# Reshaping a nanobody interface against PurS

An exposed run of β-strands is an awkward surface to bind. Its backbone edges need precisely placed hydrogen-bond partners, while nonpolar and charged side chains sit close together and call for different chemistry. Such a surface, flanked by a helix, was the site considered here on PurS, a subunit of phosphoribosylformylglycinamidine synthase from Actinomycetota. All structures and binding effects described here were computed, and none was measured.

Target sequence: MRVVVSITRKDGLSDPEGATTAKALRQLGYPVGEVHFGRTITLEVDAADAAAARAAATDMCTRLLANPVIEDFTVFVSEGEAVR

Starting nanobody: QVQLQESGGGLVQAGGSLRLSCAASGHTSSLKIAGWFRQAPGKEREFVGAILLSLGVTSYADSVKDRFTISRDNAKNTVYLEMNNLKPEDTAVYYCAAVKRGIPDYDEPSAFDYWGQGTQVTVSS

This is the structural model for those sequences.
């Protein structure tokens, strides 16, 4: 099953990469406000159904893919057509 | 502040189709996830589907999978629910919901911060 994981910093926490990038863009003359960084991870999960795939990917996020102290994550499972 | 407004509900015969809209207004640029829920009389609010607004990736409840499609038009701050092959058991008030953060539990109503007023969908046999 195809899984898409979206990871972003928790609302209200600092984003040092975003702050540094915003400052650099302003120094280059671009009229930007806040800049926020995140990441998207796409992976295949071998699971019996979507609930199992989502549970596994959620565990992966908690243990490895995300830092749950400072980041939010969301797991979307695509139940496309059967593998052929 | 974000306000959500559903529209497009109505009466339709079994096997028919209906398209719901959820228009968002206010500070909408930070919305990350939108969801559709429904509530039949005497029942609890039930997950229908969700969409990650940035990428358009969707997830659906098993009962509506392959019949319902969620899409969005970010330029219009609008999310859609296209319902096909409607059945009498799809009869419910349909609600859109949204949240400004990533959430693992988008199939739970309590995970969402903003809610519309709901629109009635009635499917006759």
């Amino acid at each position: 099953m195809r899984v898409v994981v979206s990871i972003t910093r928790k609302d209200g926490l600092s984003d040092p990469e975003g702050a540094t990038t915003a400052k650099a863009l302003r120094q280059l003359g671009y009229p930007v406000g806040e800049v926020h960084f995140g990441r998207t991870i796409t992976l295949e999960v071998d699971a019996a159904d979507a609930a199992a795939a989502r549970a596994a990917a959620t565990d992966m996020c908690t243990r490895l893919l995300a830092n749950p102290v400072i980041e939010d994550f969301t797991v979307f499972v695509s139940e496309g057509e059967a593998v052929r | 502040q974000v306000q959500l407004q559903e529209s497009g509900g109505g009466l339709v015969q079994a096997g028919g189709s209906l398209r719901l809209s959820c228009a968002a207004s206010g500070h909408t640029s930070s919305l990350k996830i939108a969801g559709w829920f429904r509530q039949a009389p005497g029942k609890e609010r039930e997950f229908v589907g969700a969409i990650l607004l940035s990428l358009g990736v969707t997830s659906y409840a098993d009962s509506v999978k392959d019949r319902f499609t969620i899409s969005r038009d970010n330029a219009k701050n609008t999310v859609y629910l296209e319902m096909n092959n409607l059945k009498p058991e799809d009869t419910a008030v349909y609600y859109c919901a949204a949240v400004k953060r990533g959430i693992p539990d988008y199939d739970e109503p309590s995970a969402f911060d903003y809610w519309g007023q709901g629109t009635q969908v009635t499917v006759s046999s």

Residues are numbered sequentially along each chain, without an antibody numbering scheme. A script chose the mutations, all in the nanobody, and each trial was built on and compared with the best design so far, called the incumbent.

## Trial 1: P104Q

P104Q, in CDR3, scored above the starting design and became the incumbent. The start had no reliable binding pose, whereas Q104 packed against target T58 and F73 and hydrogen-bonded to the F73 backbone. Its amide may have helped this version of the loop settle on the strand.

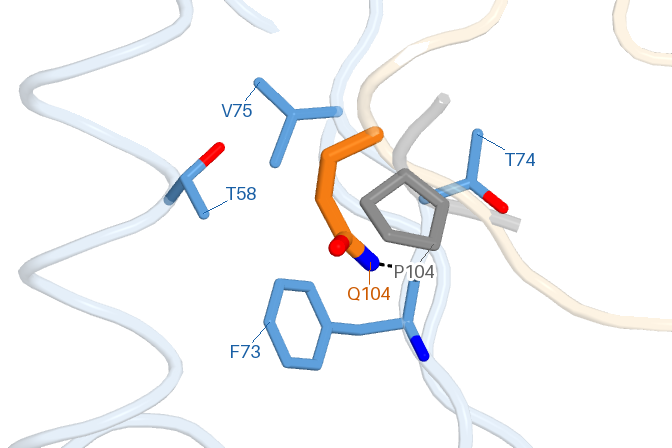
P104Q beside target T58, F73, T74 and V75, with the old side chain gray, the new one orange and the target blue. The close-ups each come from a single predicted structure, whose polar contacts are dashed; the text counts only contacts that most of the models share.

## Trial 2: I33L and S59Y

Together, I33L in CDR1 and S59Y in CDR2 scored above the incumbent and were kept. Position 33 let go of target T74 but still touched F76, and tyrosine, like serine before it, lay against F76. Nanobody L52 gained target S6 and T74, and K100 gained D11, while nanobody A50 and V57 lost target F76 and V4, respectively. Neither mutation could be credited alone.

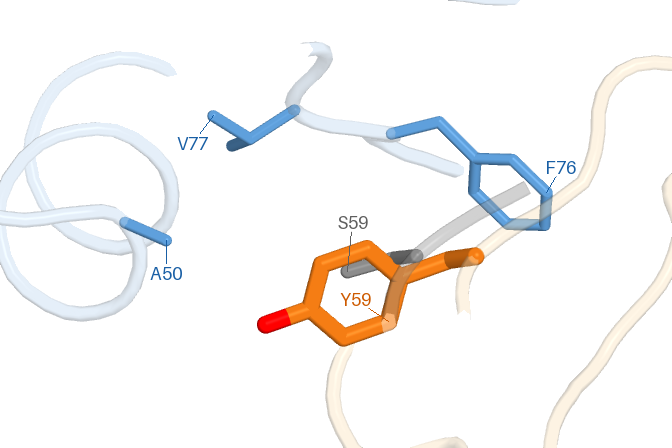
S59Y with target A50, F76 and V77.

## Trial 3: L33Q and R101Q

With L33Q and R101Q, the design scored far below the incumbent and was discarded. No dependable pose remained. Nanobody L33 had rested on target F76, and R101 had grazed D72, so the cost may have come from a polar amide beside an aromatic ring, a lost positive charge near an aspartate, or both.

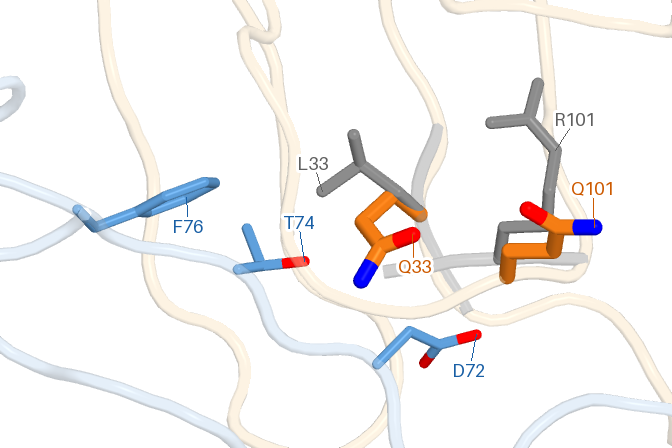
L33Q and R101Q laid onto the earlier pose, with target D72, T74 and F76.

## Trial 4: G102L and Q104P

The CDR3 pair G102L and Q104P scored above the incumbent and replaced it. Glycine had offered a backbone hydrogen bond to target D72; leucine spread across target S6, I7, T8, D72, F73 and T74, plausibly burying surface on both strands. The restored proline gave up glutamine's T58 contact and F73 hydrogen bond, but stayed against F73 and bonded to target R54 through its backbone.

Elsewhere, nanobody A50 regained target F76, and Y59 reached R54 and V77. Nanobody K32 lost its hydrogen bonds to target T8 and R9 and its salt bridge with D72.

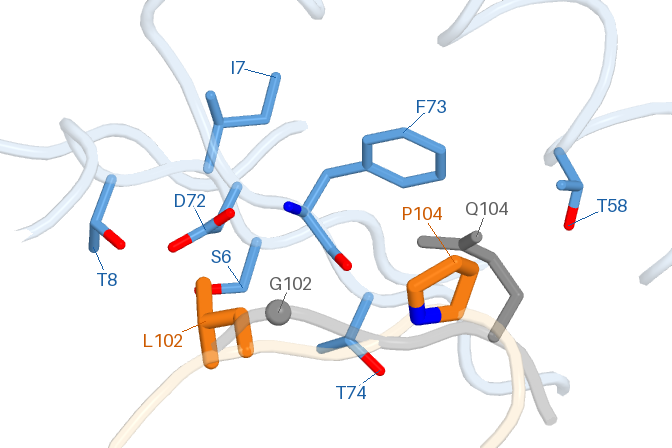
G102L and Q104P with target S6, I7, T8, T58, D72, F73 and T74.

## Trial 5: L33A, I51A, Y59L and Y106R

Combining L33A, I51A, Y59L and Y106R gave a design that scored far below the incumbent and was dropped. The pose became uncertain. All four original residues had touched target F76, though I51 only lightly, and Y106 had also hydrogen-bonded to target R54 and the V75 backbone. Smaller side chains may have stripped cover from F76, and arginine may have repelled R54.

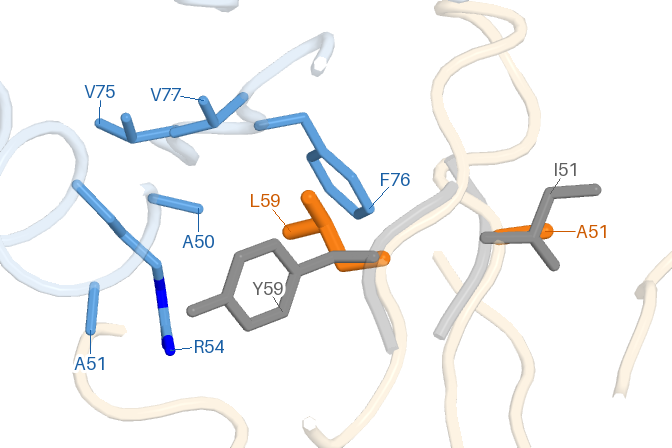
Y59L and I51A laid onto the earlier pose, with target A50, A51, R54, V75, F76 and V77.

## Trial 6: I51K and D105K

Two new lysines, I51K and D105K, scored far below the incumbent and were not kept. Position 51 still only brushed target F76, and position 105 target R54. However, nanobody A50 lost F76, and Y59 lost R54 and V77. Reversing a charge near R54 may have hurt, although the slight direct contacts explained little.

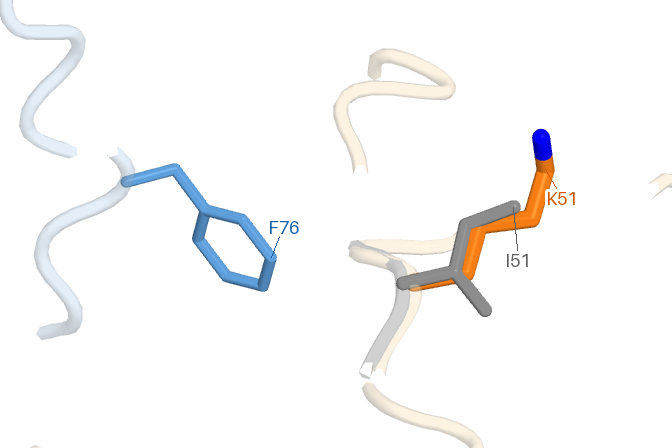
I51K with target F76.

## Trial 7: L52F, L55Q, R101E and L102H

The variant carrying L52F, L55Q, R101E and L102H scored far below the incumbent, which stayed. It could not be placed reliably. Nanobody L52 had packed on target T74 and F76, and L102 across both strands, while L55 was peripheral. Rings may have fitted the leucine sites poorly, and E101 would have brought negative charge near target D72.

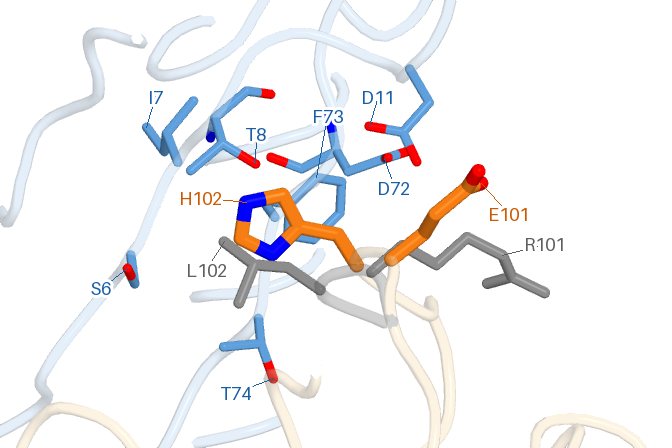
L102H and R101E laid onto the earlier pose, with target S6, I7, T8, D11, D72, F73 and T74.

## Trial 8: L33I, S110E, F112Y and D113K

L33I, S110E, F112Y and D113K scored above the incumbent and were all carried forward. The restored isoleucine touched target T74 instead of F76. The three CDR3 positions had no stable target contact before or after. Nanobody R101 formed a salt bridge with target D72, despite approaching the like-charged K10, and I103 lost a backbone hydrogen bond with target F73. An indirect adjustment of the loop was possible, but no single mutation could be assigned the gain.

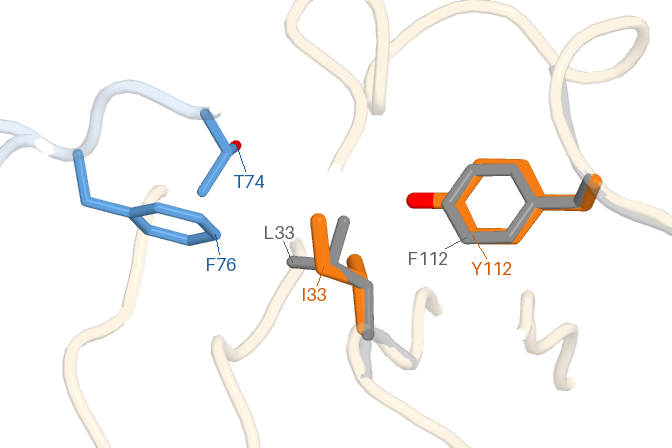
L33I and F112Y with target T74 and F76.

## Trial 9: L102P and Y106H

Pairing L102P with Y106H produced a rejected design that scored far below the incumbent. No credible pose emerged. Proline restricts the backbone and lacks leucine's reach, while histidine may have been too short to reproduce tyrosine's hydrogen bonds to target R54 and V75.

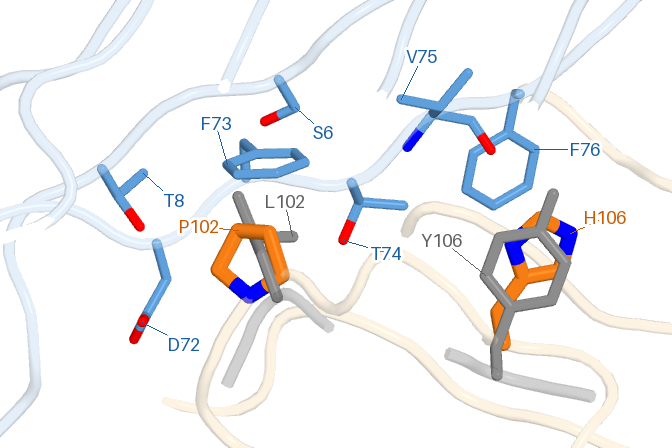
L102P and Y106H with target S6, T8, D72, F73, T74, V75 and F76.

## Trial 10: L102A

On its own, L102A scored below the incumbent and was set aside. Alanine made a backbone hydrogen bond with target F73, but of leucine's broad packing only the T74 contact survived. This single change suggested that the leucine side chain contributed to predicted binding.

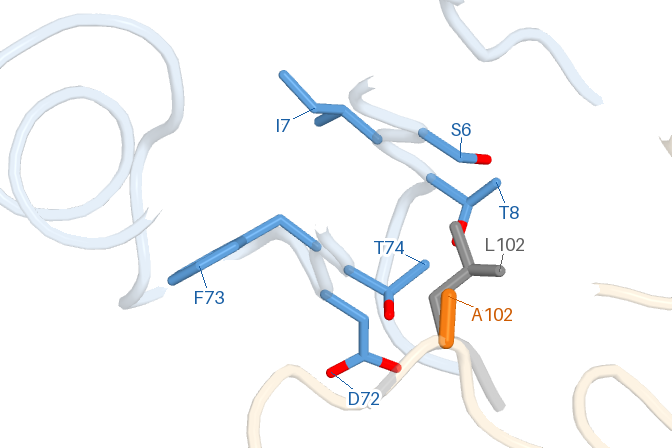
L102A with target S6, I7, T8, D72, F73 and T74.

## Trial 11: L102T, I103R, P104V and Y106L

Rewriting CDR3 with L102T, I103R, P104V and Y106L yielded a variant that scored far below the incumbent, so none was retained. Its placement was unresolved. Besides the contacts of L102 and Y106, this stretch had supplied backbone hydrogen bonds from I103 to target T74 and from P104 to target R54. Any of these could have been disturbed.

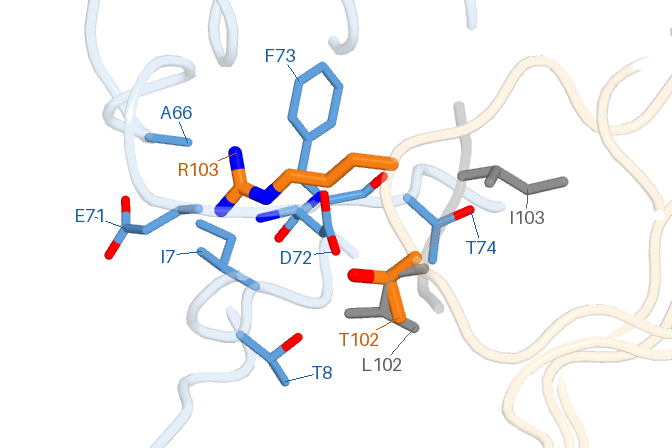
L102T and I103R laid onto the earlier pose, with target I7, T8, A66, E71, D72, F73 and T74.

## Trial 12: I51W, T58W, I103W and Y106W

Four tryptophans, I51W, T58W, I103W and Y106W, scored far below the incumbent and were discarded. The model found no trustworthy pose. Nanobody I51 and T58 had only skimmed target F76, and I103 had bonded through its backbone, so there may have been no pockets for larger rings. W106 also lacked tyrosine's hydroxyl.

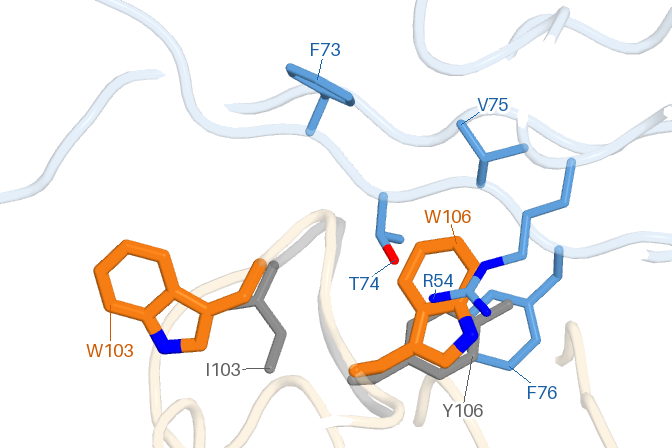
Y106W and I103W laid onto the earlier pose, with target R54, F73, T74, V75 and F76.

## Trial 13: I33F, I51L, K100A and D107H

The incumbent stayed after I33F, I51L, K100A and D107H scored far below it. The pose was again in doubt. Nanobody D107 had formed a salt bridge with target R54, which histidine could not replace. Crowding by F33 at target T74 was another possibility, whereas I51 and K100 had made only marginal contacts.

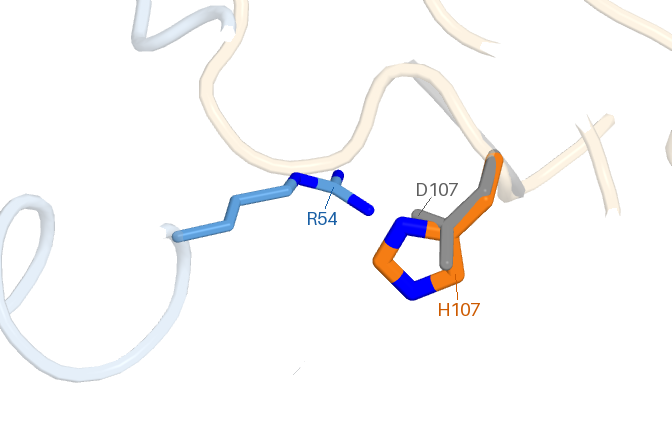
D107H laid onto the earlier pose, with target R54.

## Trial 14: Y59S

The reversion Y59S scored about level with the incumbent, which kept its tyrosine. Serine retained target F76 but lost target A50, R54 and V77. Those extra contacts apparently added little: a larger footprint need not mean stronger predicted binding.

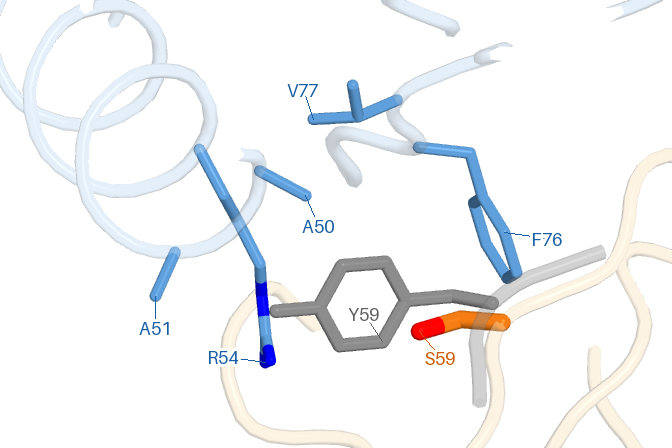
Y59S with target A50, A51, R54, F76 and V77.

## Trial 15: L102F and Y106R

L102F with Y106R scored far below the incumbent and went no further. No binding mode was clear. Phenylalanine kept position 102 hydrophobic but may have been too bulky, while arginine at 106 would have faced the like charge of target R54.

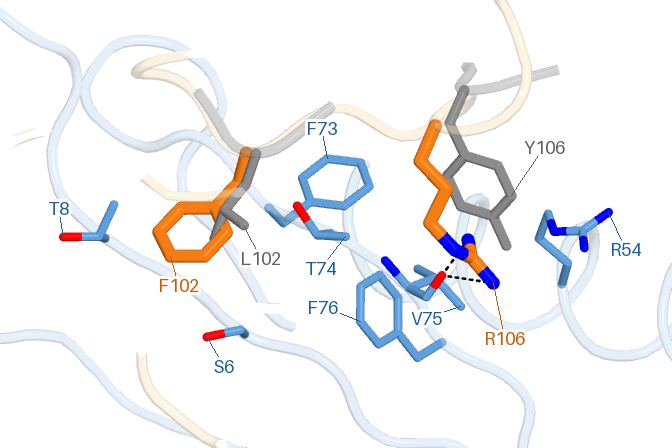
L102F and Y106R with target S6, T8, R54, F73, T74, V75 and F76.

## Trial 16: L102I

The isomer swap L102I scored far below the incumbent and was rejected. Isoleucine touched the same target residues as leucine, and nanobody R101 even lost its close approach to target K10, so the contacts did not explain the drop. Branching next to the backbone may have strained the loop, which would fit the milder cost of unbranched alanine.

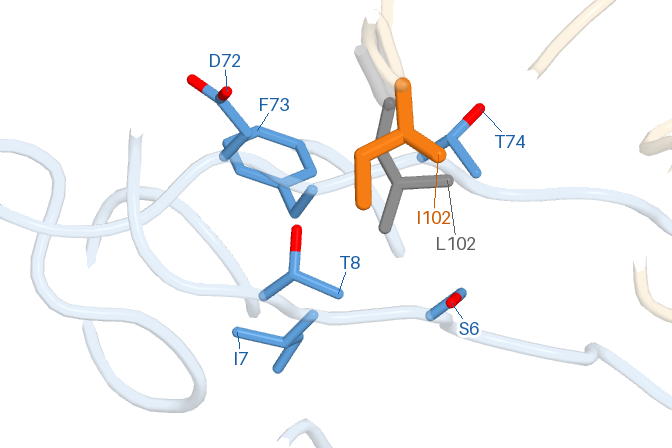
L102I with target S6, I7, T8, D72, F73 and T74.

## Trial 17: Y59D and D105P

With Y59D and D105P, the design scored far below the incumbent, leaving it in place. D59 gained a salt bridge with target R54 and kept F76, but lost target A50 and V77. Position 105 lost its faint R54 contact, and P104 its hydrogen bond to R54. Nanobody L52 and R101 stopped packing on target T74 and D72, respectively, while V57 gained V4. Since serine was tolerated at 59, the charge there or a second consecutive proline was a likelier cause than the missing ring.

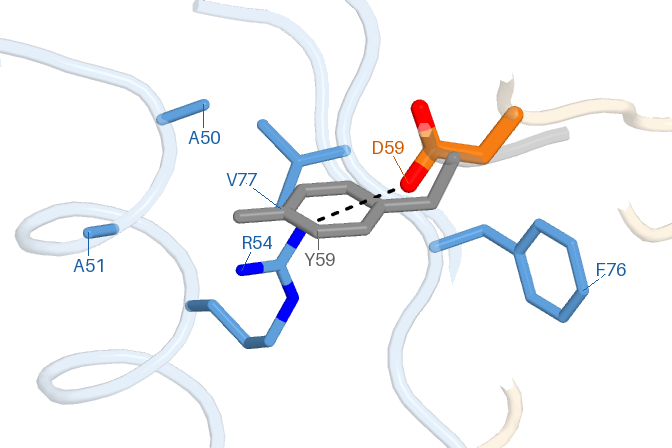
Y59D with target A50, A51, R54, F76 and V77.

## The resulting design

The best design came from trial 8. It scored far above the start and had a confidently modelled interface. It carried S59Y, G102L, S110E, F112Y and D113K, with positions 33 and 104 back at their original residues.

Final nanobody: QVQLQESGGGLVQAGGSLRLSCAASGHTSSLKIAGWFRQAPGKEREFVGAILLSLGVTYYADSVKDRFTISRDNAKNTVYLEMNNLKPEDTAVYYCAAVKRLIPDYDEPEAYKYWGQGTQVTVSS

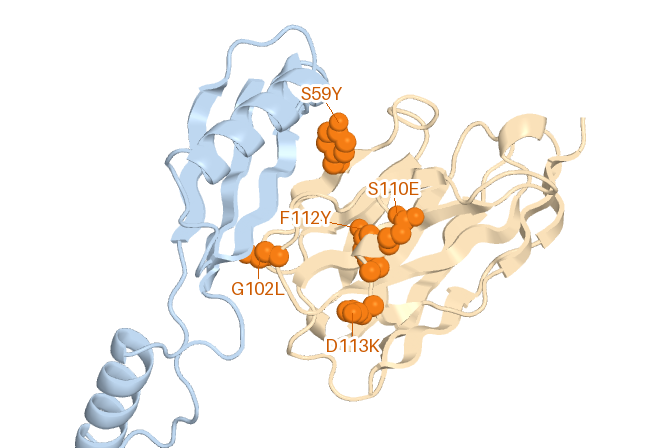
The final complex, with the target pale blue, the nanobody pale orange and side chains that differ from the start as orange spheres.

## What PurS asks of a binder

The predictions favored a CDR3 lying along the target strands, with leucine at 102 covering target S6 to T8 and D72 to T74. This was the best-isolated preference, since both alanine and isoleucine scored below it. Nanobody I103 and P104 added backbone hydrogen bonds, and Y106 combined aromatic packing with hydrogen bonds to target R54 and V75. Every variant replacing Y106 lost its pose, although it was never changed alone.

Around that core, the favored design covered target T74 and F76 with the nonpolar nanobody residues I33, A50, L52 and V57. Position 59 accepted either tyrosine or serine. Salt bridges paired nanobody R101 with target D72, D107 with R54, and framework K65 with E79.

The predictions argued against shrinking or β-branching position 102. More tentatively, because the mutations came in groups, they disfavored positive charge near target R54, loss of positive charge near target D72, and indiscriminate addition of bulky rings.